# Shaping a minibinder against RsfS

A tryptophan side chain projects from a strand of the target, ribosomal silencing factor RsfS from Actinomycetaceae, amid hydrophobic patches and charged residues. An 85-residue helical minibinder is modelled against this surface.

Target sequence: MDVQSDDLITSALRGAANKLAQDPVLIDVSQRLGIAESFLVVSAPTSRQVRAIAEEIMDEIGRDWHVVPKRIEGRSEGTWVLADYGDVVIHVMSQEDREFYALERLWADQRITHLELPDVAPGAVRPVMTPAQVIEGIEE

Starting binder: MSRRLRRRRREGRFVLTSEERREFFRRLRRYGEEVRRYYEDSVESGLLDLSNEESIRRYREELDRMSEEFLEELDEFIEEAERRR

A model of the two together, with the target as the first chain:
């Protein structure tokens, strides 16, 4: 069964939301490169969170569509994880790397859409506290 | 080759082979690594000083130049791949 780009992106955004990714951007690269239809870019402040987001995205896509990426790069270092699904290429980057060299700066003459992450429904997906939140405690 | 097919607009097709696709992402990743090294080297050498706005401005200008050069190289890579067909 072929997975549409929009369906794959929807699953990816849910995975990103589950792990508190930041600043989701969709770059339409279909007109220039011939390698994909779009790049989905999200970020996080630490490499540990970048890896967690990338894994969750792949888990959500795998659960929803039974598809694995054709190629994964940067998984162990966690500063720029690339998951290639063919029509959609997913980039999970540390915030630092995203600021020093943003993919949207490279393709500024293409269509760029700032997306919103979906809400995480109570009880449907367990919220995950960051280490800082755990150490500080959450006030009741 | 049919002239009707040559009149079609670009449809977002992948024109790269599997090997060319792999090489495209390798180049993109290498460029990212090159930018990181440039940042690290610039900070260590003192050429980039985060408290000095002029040094930050010069650093960004060089990044823009590197970016423009890289995009030209990618365009050439893709054009060459198309010519092989």

All structures here are predicted, and every verdict on binding is computed from them rather than measured. Each variant is made from the working design, the best binder so far, and compared with it. Edited residues belong to the binder, and the residues they touch belong to the target.

## 1. R21S

Binder R21, in helix 2, forms a salt bridge with target D84 and hydrogen bonds to the backbone of I35 and G86. Is predicted binding preserved, improved or reduced following R21S?

Result: Reduced. Serine only grazes target R71, and the binder shifts. It is probably too short to replace arginine's bonds, and it has no charge to pair with D84.

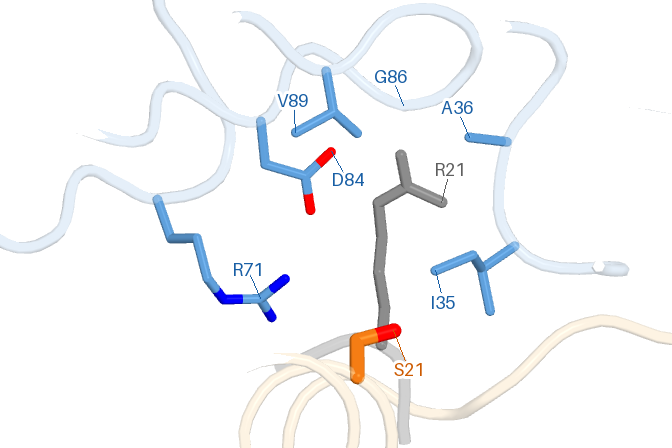
R21S near target I35, R71, D84 and G86, with the old side chain gray, the new one orange and target residues blue. Only one of the repeated predictions is pictured each time, with dashes for its possible hydrogen bonds; the description keeps to bonds found in a majority of the models.

## 2. R10M+F14L+R21P

Binder R10 in helix 1 has no lasting contact, loop residue F14 rests on target I35 and G86, and R21 bonds to both and to D84. Is the binder predicted to be worse after R10M+F14L+R21P?

Result: Yes, worse. M10 and L14 hold nothing steadily, and P21 meets target R71. The binder moves, and its R29 loses a salt bridge to target E73. Losing arginine's bonds is a likely cause, though no edit is isolated.

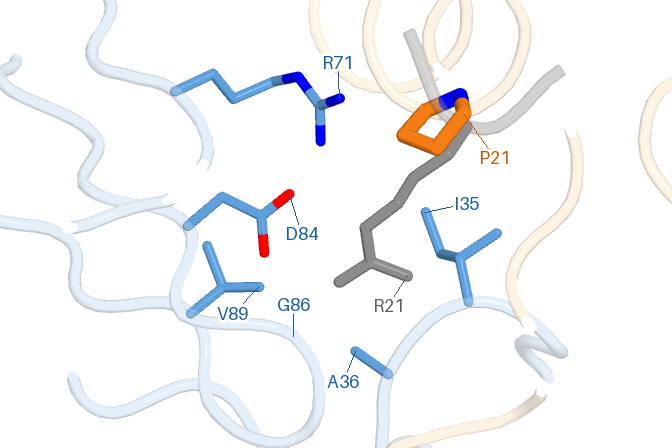
R21P with target I35, R71, D84 and G86.

## 3. I78Q

Binder I78, in helix 3, lies against target L33. Is I78Q a good or bad idea for binding?

Result: Good; predicted affinity rises, and this becomes the working design. Glutamine keeps the L33 contact and hydrogen bonds to the backbone of target G34, while in the shifted pose binder R21 also presses on target I35. A polar tip seems to suit this loop's backbone.

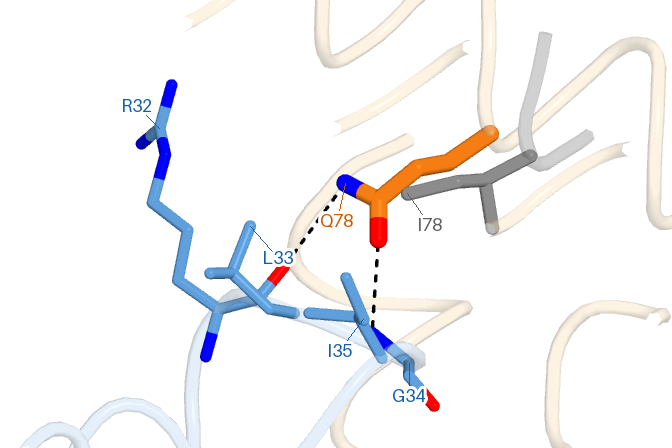
I78Q with target L33 and G34.

## 4. V35A+L50R+R60E

Binder V35 in helix 2 touches target F100, loop residue L50 brushes V134, and R60 in helix 3 touches I135. Should we expect V35A+L50R+R60E to improve the binder?

Result: No, expect no meaningful change. A35 and E60 only skim target F100 and R105, respectively, and R50 has no stable partner. The old contacts may contribute little.

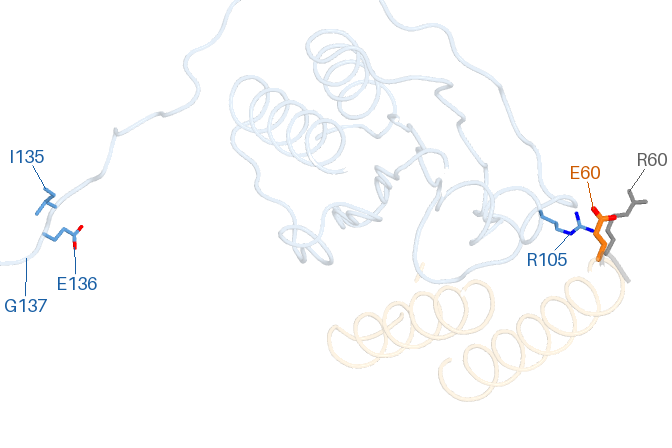
R60E with target R105 and I135.

## 5. F14N+E33W+L50I

Binder F14, E33 (helix 2) and L50 lightly touch target G34, Y101 and V134, respectively. Say we introduce F14N+E33W+L50I: gain, loss or no real change?

Result: No real change is predicted. W33 hydrogen bonds to Y101, N14 still grazes G34, and I50 holds nothing. The pose moves and binder L28 leaves target L103, possibly offsetting the new bond.

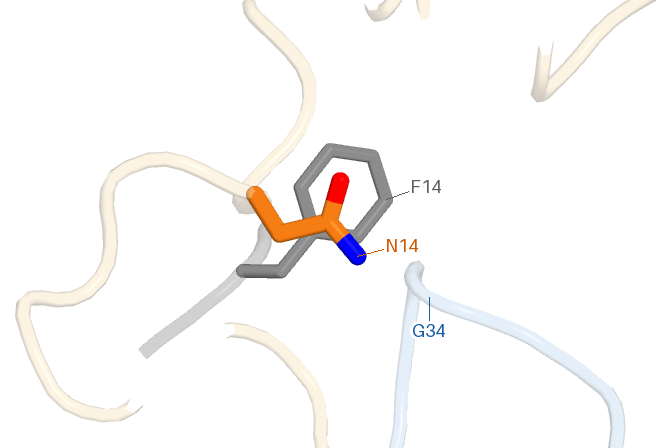
F14N with target G34.

## 6. R60E

Binder R60 rests on target I135. Would a colleague be justified in expecting weaker binding from R60E alone?

Result: No, predicted binding is comparable. E60 makes a backbone hydrogen bond with target R105. Tolerance of a reversed charge suggests that little depends on this side chain.

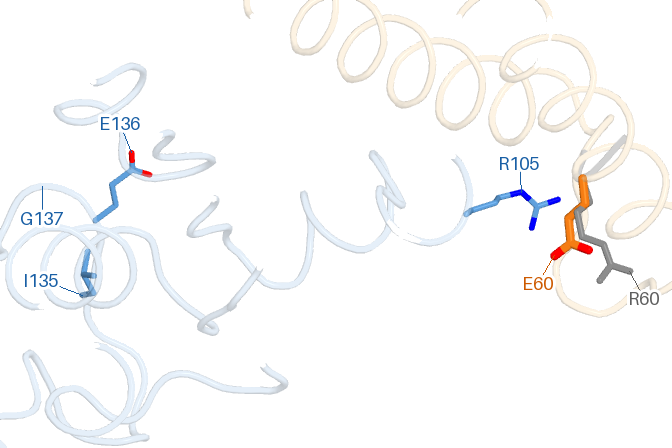
R60E with target R105, I135 and E136.

## 7. F24W

Binder F24, in helix 2, sits among target L33, I35 and F39. Does F24W preserve, improve or reduce modelled binding?

Result: It reduces it. Tryptophan keeps those partners and reaches target W107, but binder Q78 loses its hold on target L33 and G34, and binder V35 leaves target F100. The larger ring may unsettle the fit elsewhere.

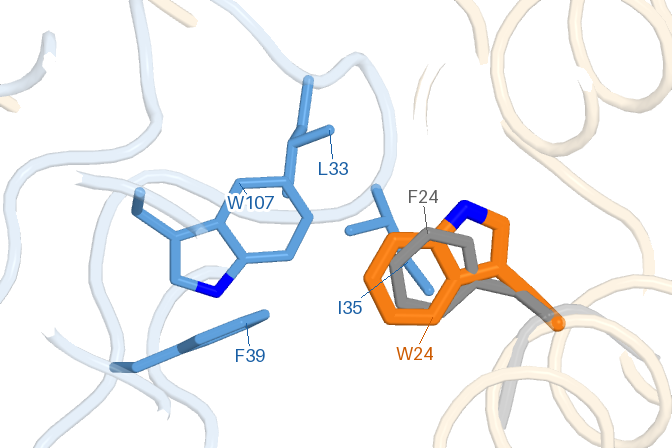
F24W with target L33, I35, F39 and W107.

## 8. R9E+F25Y+D75R

Binder R9 (helix 1) touches target S30 and L33 and bonds to A36's backbone. F25 (helix 2) covers target I35, L82, D84 and V89, and D75 (helix 3) pairs with R32. Does R9E+F25Y+D75R make a worse binder?

Result: No, it is predicted to bind about the same. Y25 adds a hydrogen bond to D84 and contacts with target R71 and E73, while E9 and R75 disengage. Gains and losses may cancel.

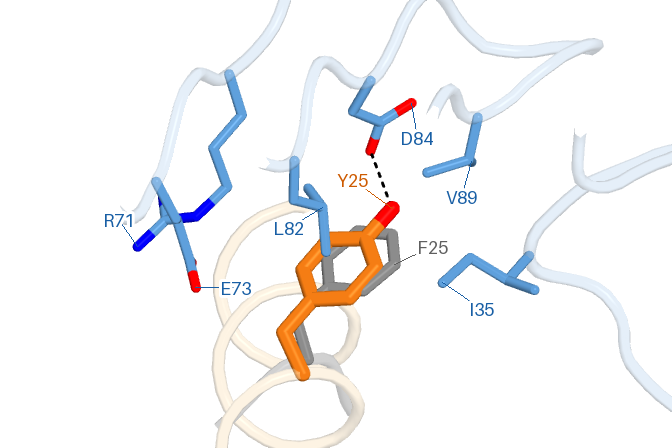
F25Y with target I35, L82, D84 and V89.

## 9. V35N

Binder V35 leans on target F100. Is V35N a good idea or a bad one?

Result: Neither; predicted binding holds steady. Asparagine hydrogen bonds to F100's backbone, and binder L28 loses target W107, apparently an even trade.

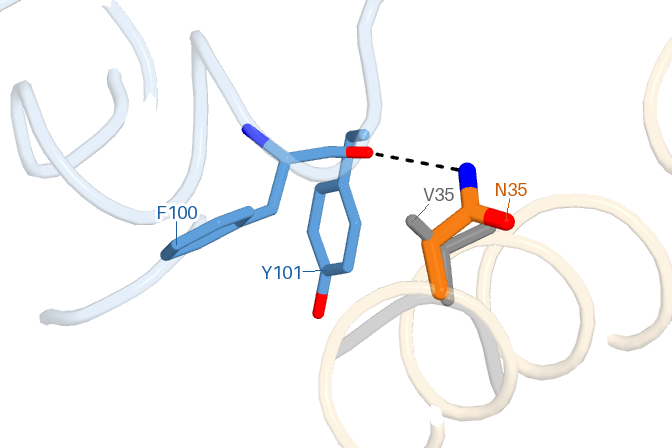
V35N with target F100 and Y101.

## 10. R22F

Binder R22, in helix 2, lies against target R71, bringing two positive charges together. If we introduce R22F, should the binder improve?

Result: No, expect much the same binding. Phenylalanine keeps the contact without the charge, so the repulsion probably costs little.

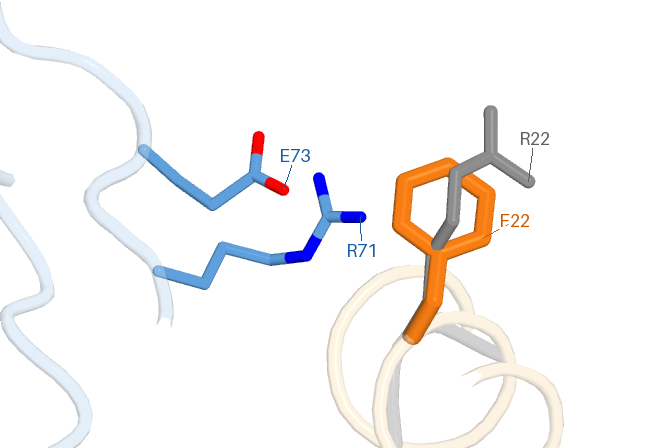
R22F with target R71 and E73.

## 11. R21M+Y59L+L71K

Binder R21 bonds to target I35, D84 and G86; in helix 3, Y59 touches target I135 and L71 touches L106. Does R21M+Y59L+L71K bring a gain, a loss or no real change?

Result: A large predicted loss. The binder cannot be placed reliably, so its new contacts are unknown. Methionine lacks arginine's bonding groups and lysine puts charge at a hydrophobic contact; either could contribute.

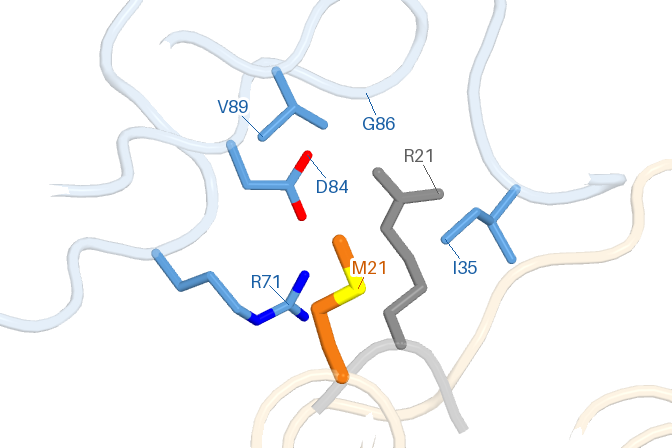
R21M with target I35, D84 and G86.

## 12. G32M

Binder G32, in helix 2, scarcely reaches target Y101. Is it true, as a colleague might suspect, that G32M weakens binding?

Result: No, computed binding is comparable. Methionine reaches target W80 and L103, while binder V35 loses target F100. There seems to be room here, but little reward for filling it.

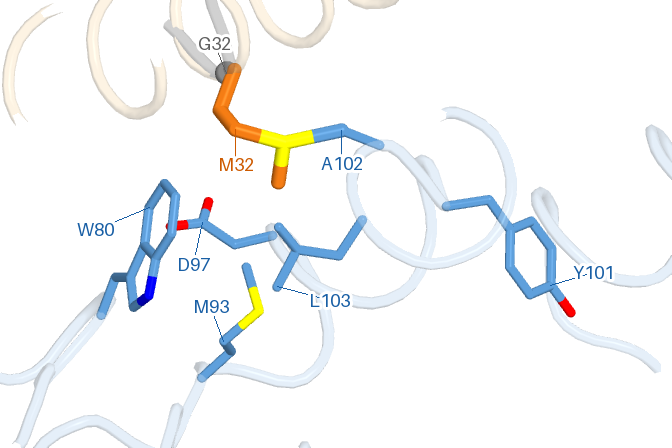
G32M with target W80, Y101 and L103.

## 13. R6Y+R9S+E33W

Binder R6 (helix 1) grazes target Q31, R9 engages S30, L33 and A36, and E33 grazes Y101. Is predicted binding preserved, improved or reduced by R6Y+R9S+E33W?

Result: Preserved. Y6 and S9 make no lasting contact, while W33 rests against Y101 and hydrogen bonds to it. As in variant 8, R9 appears dispensable.

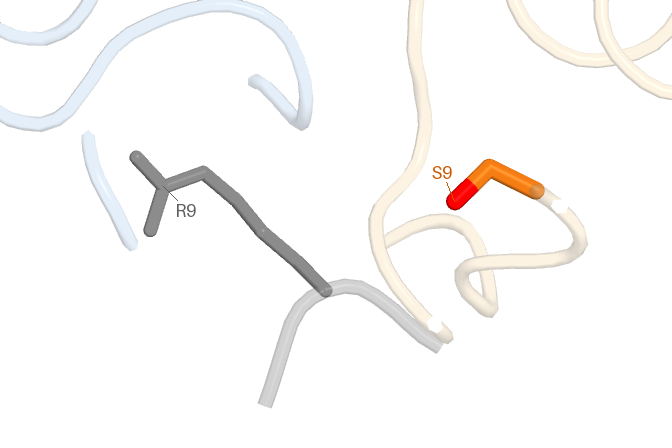
R9S, with the old binder laid onto the new pose and no target residue close enough to draw.

## 14. G32S+R60Q+L63V

Binder G32 skims target Y101, R60 touches I135, and L63 (helix 3) touches R105. Is the binder worse after G32S+R60Q+L63V?

Result: No, modelled binding is about the same. In a shifted pose, S32 meets target W80 and Q60 meets R105, which V63 no longer holds. These positions seem permissive.

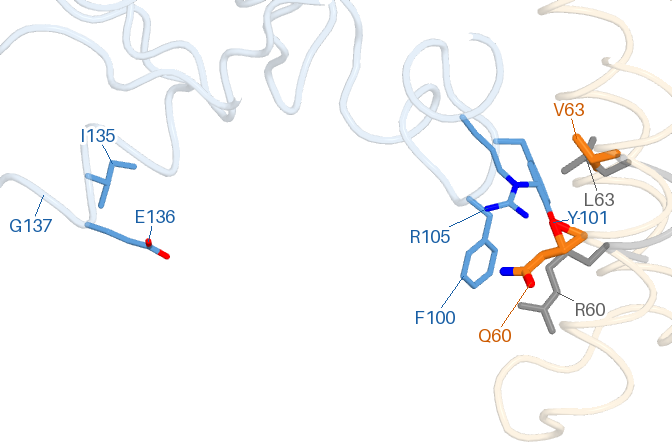
R60Q+L63V with target F100, Y101, R105 and I135.

## 15. R8A+R9L+L50R

Binder R8 (helix 1) has no stable partner, R9 engages target S30, L33 and A36, and L50 brushes V134. Is R8A+R9L+L50R a good or bad idea?

Result: Good; predicted affinity rises greatly, and this becomes the working design. L9 lies along target Q31, R32 and L33, while R50 forms a salt bridge with E99 and touches F100. A8 stays free, and binder L16 gains a backbone-to-backbone hydrogen bond with target G34.

Leucine may seat helix 1 better against the target loop while arginine secures a separate patch. No edit can take sole credit, and L50R brings no gain with its different companions in variant 4.

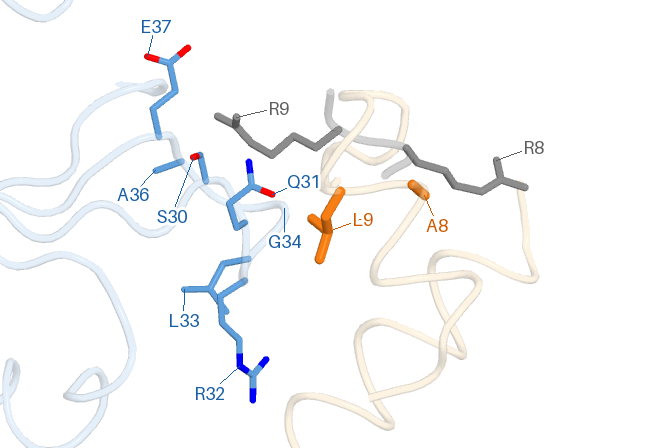
R8A+R9L with target S30, Q31, R32 and L33.

## 16. F14N+L16R+L71F

Binder F14 touches target G34, its loop neighbor L16 bonds to G34 and touches I35, and L71 rests on L106 and W107. Should we expect improvement from F14N+L16R+L71F?

Result: No, expect a steep decline. N14 makes only glancing contacts, R16 disengages, and binder L9 loses its partners, although F71 adds target R32 and new salt bridges form elsewhere. Since F14N is tolerated in variant 5, L16R is a plausible but unproven cause.

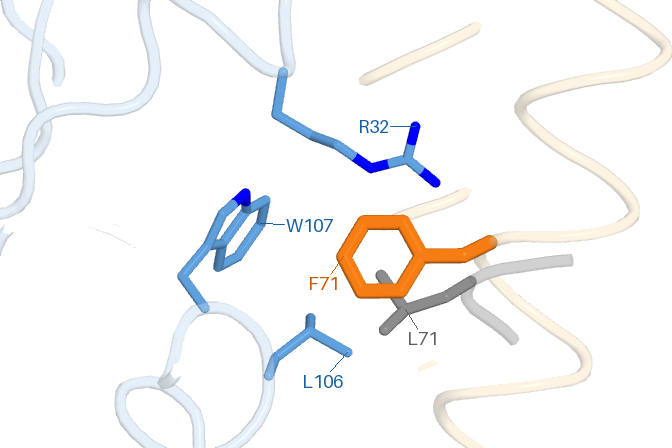
L71F with target R32, L106 and W107.

## 17. R21H

Binder R21 still links target D84 with the backbone of I35 and G86. Say we make R21H: gain, loss or no real change?

Result: A large predicted loss, with no reliable bound arrangement. Histidine is shorter and mostly uncharged, so, like serine, it probably cannot span these partners.

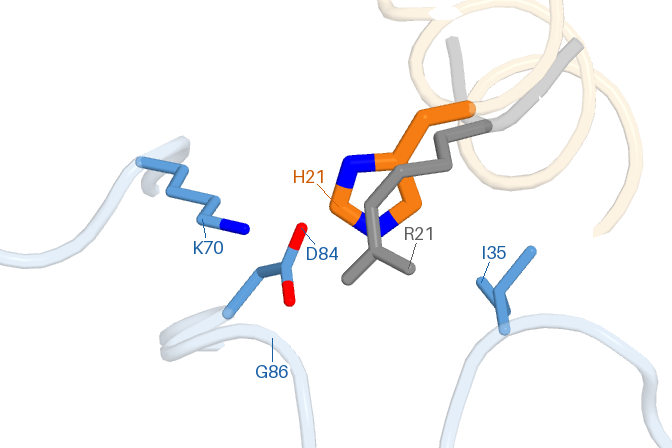
R21H with target I35, D84 and G86.

## 18. R10E+L16P+R60D

Binder R10 grazes target Q31, L16 holds G34 and I35, and R60 sits near the similarly charged R105. A colleague expects R10E+L16P+R60D to bind more poorly; does the prediction agree?

Result: Yes, predicted binding is weaker. D60 forms a salt bridge with R105, but E10 holds nothing and binder L9 loses its contacts. P16 keeps its packing without the G34 hydrogen bond. Proline's rigid backbone, which lacks an amide hydrogen, may be responsible.

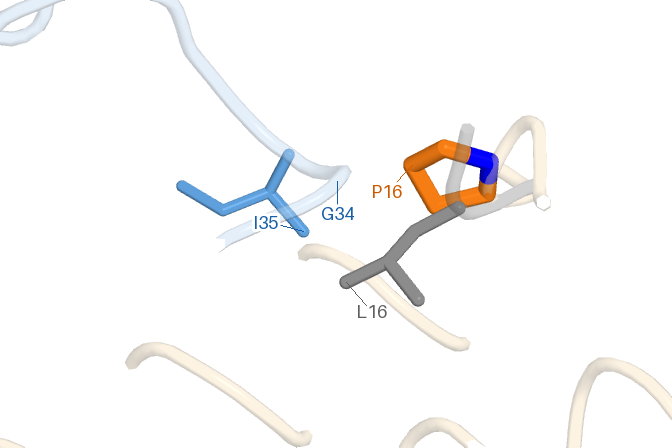
L16P with target G34 and I35.

## 19. L9T+L63F+S67Y

Binder L9 lies along target Q31, R32 and L33; in helix 3, L63 brushes target F100 and Y101, and S67 brushes L106. Is predicted binding preserved, improved or reduced following L9T+L63F+S67Y?

Result: Greatly reduced. F63 and Y67 both reach target R105, with Y67 bonding to its backbone and touching L106. However, T9 disengages, the pose shifts, and binder F14 and L16 lose their packing against target G34. Either the missing leucine or the added bulk could loosen the hold on that loop.

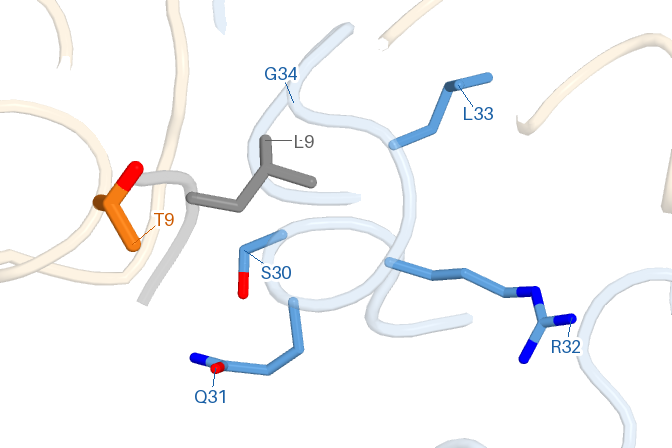
L9T with target Q31, R32 and L33.

## What this target wants

The best design is variant 15, which carries R8A+R9L+L50R+I78Q. It is predicted to bind far better than the start, with a confidently modelled interface.

Final binder: MSRRLRRALREGRFVLTSEERREFFRRLRRYGEEVRRYYEDSVESGLLDRSNEESIRRYREELDRMSEEFLEELDEFQEEAERRR

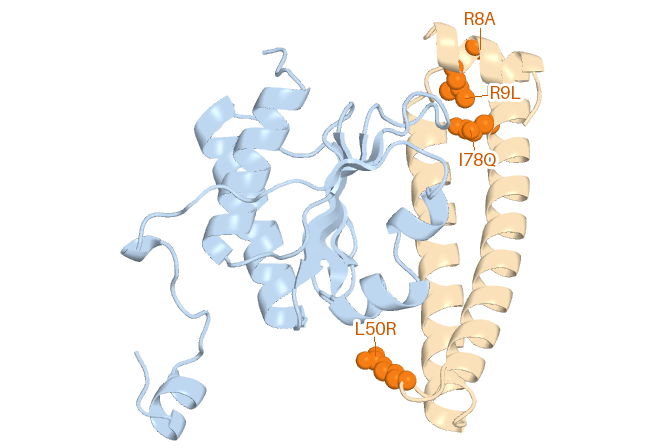
The final complex, with the target pale blue, the binder pale orange and side chains that differ from the start as orange spheres.

The predictions most clearly favor arginine at binder position 21, joining target D84 to the backbone of I35 and G86. Every variant replacing it fares worse. They also favor a close fit around the target loop from Q31 to I35, with phenylalanine at binder position 24, glutamine at 78 and, judging from combined edits, leucines at 9 and 16.

In the final model, binder F25 and L28 cover hydrophobic strand residues, including target L82 and W80. Binder F70, L71 and L74 cover the patch formed by target L106 and W107, and binder R50 pairs with target E99. The individual worth of these contacts is untested.

Binder positions 22, 32, 35 and 60 tolerate the single edits tried without predicted benefit. The predictions argue against tryptophan at 24 and, less certainly, against arginine or proline at 16. Above all, they disfavor new contacts gained at the expense of the hold on the target loop.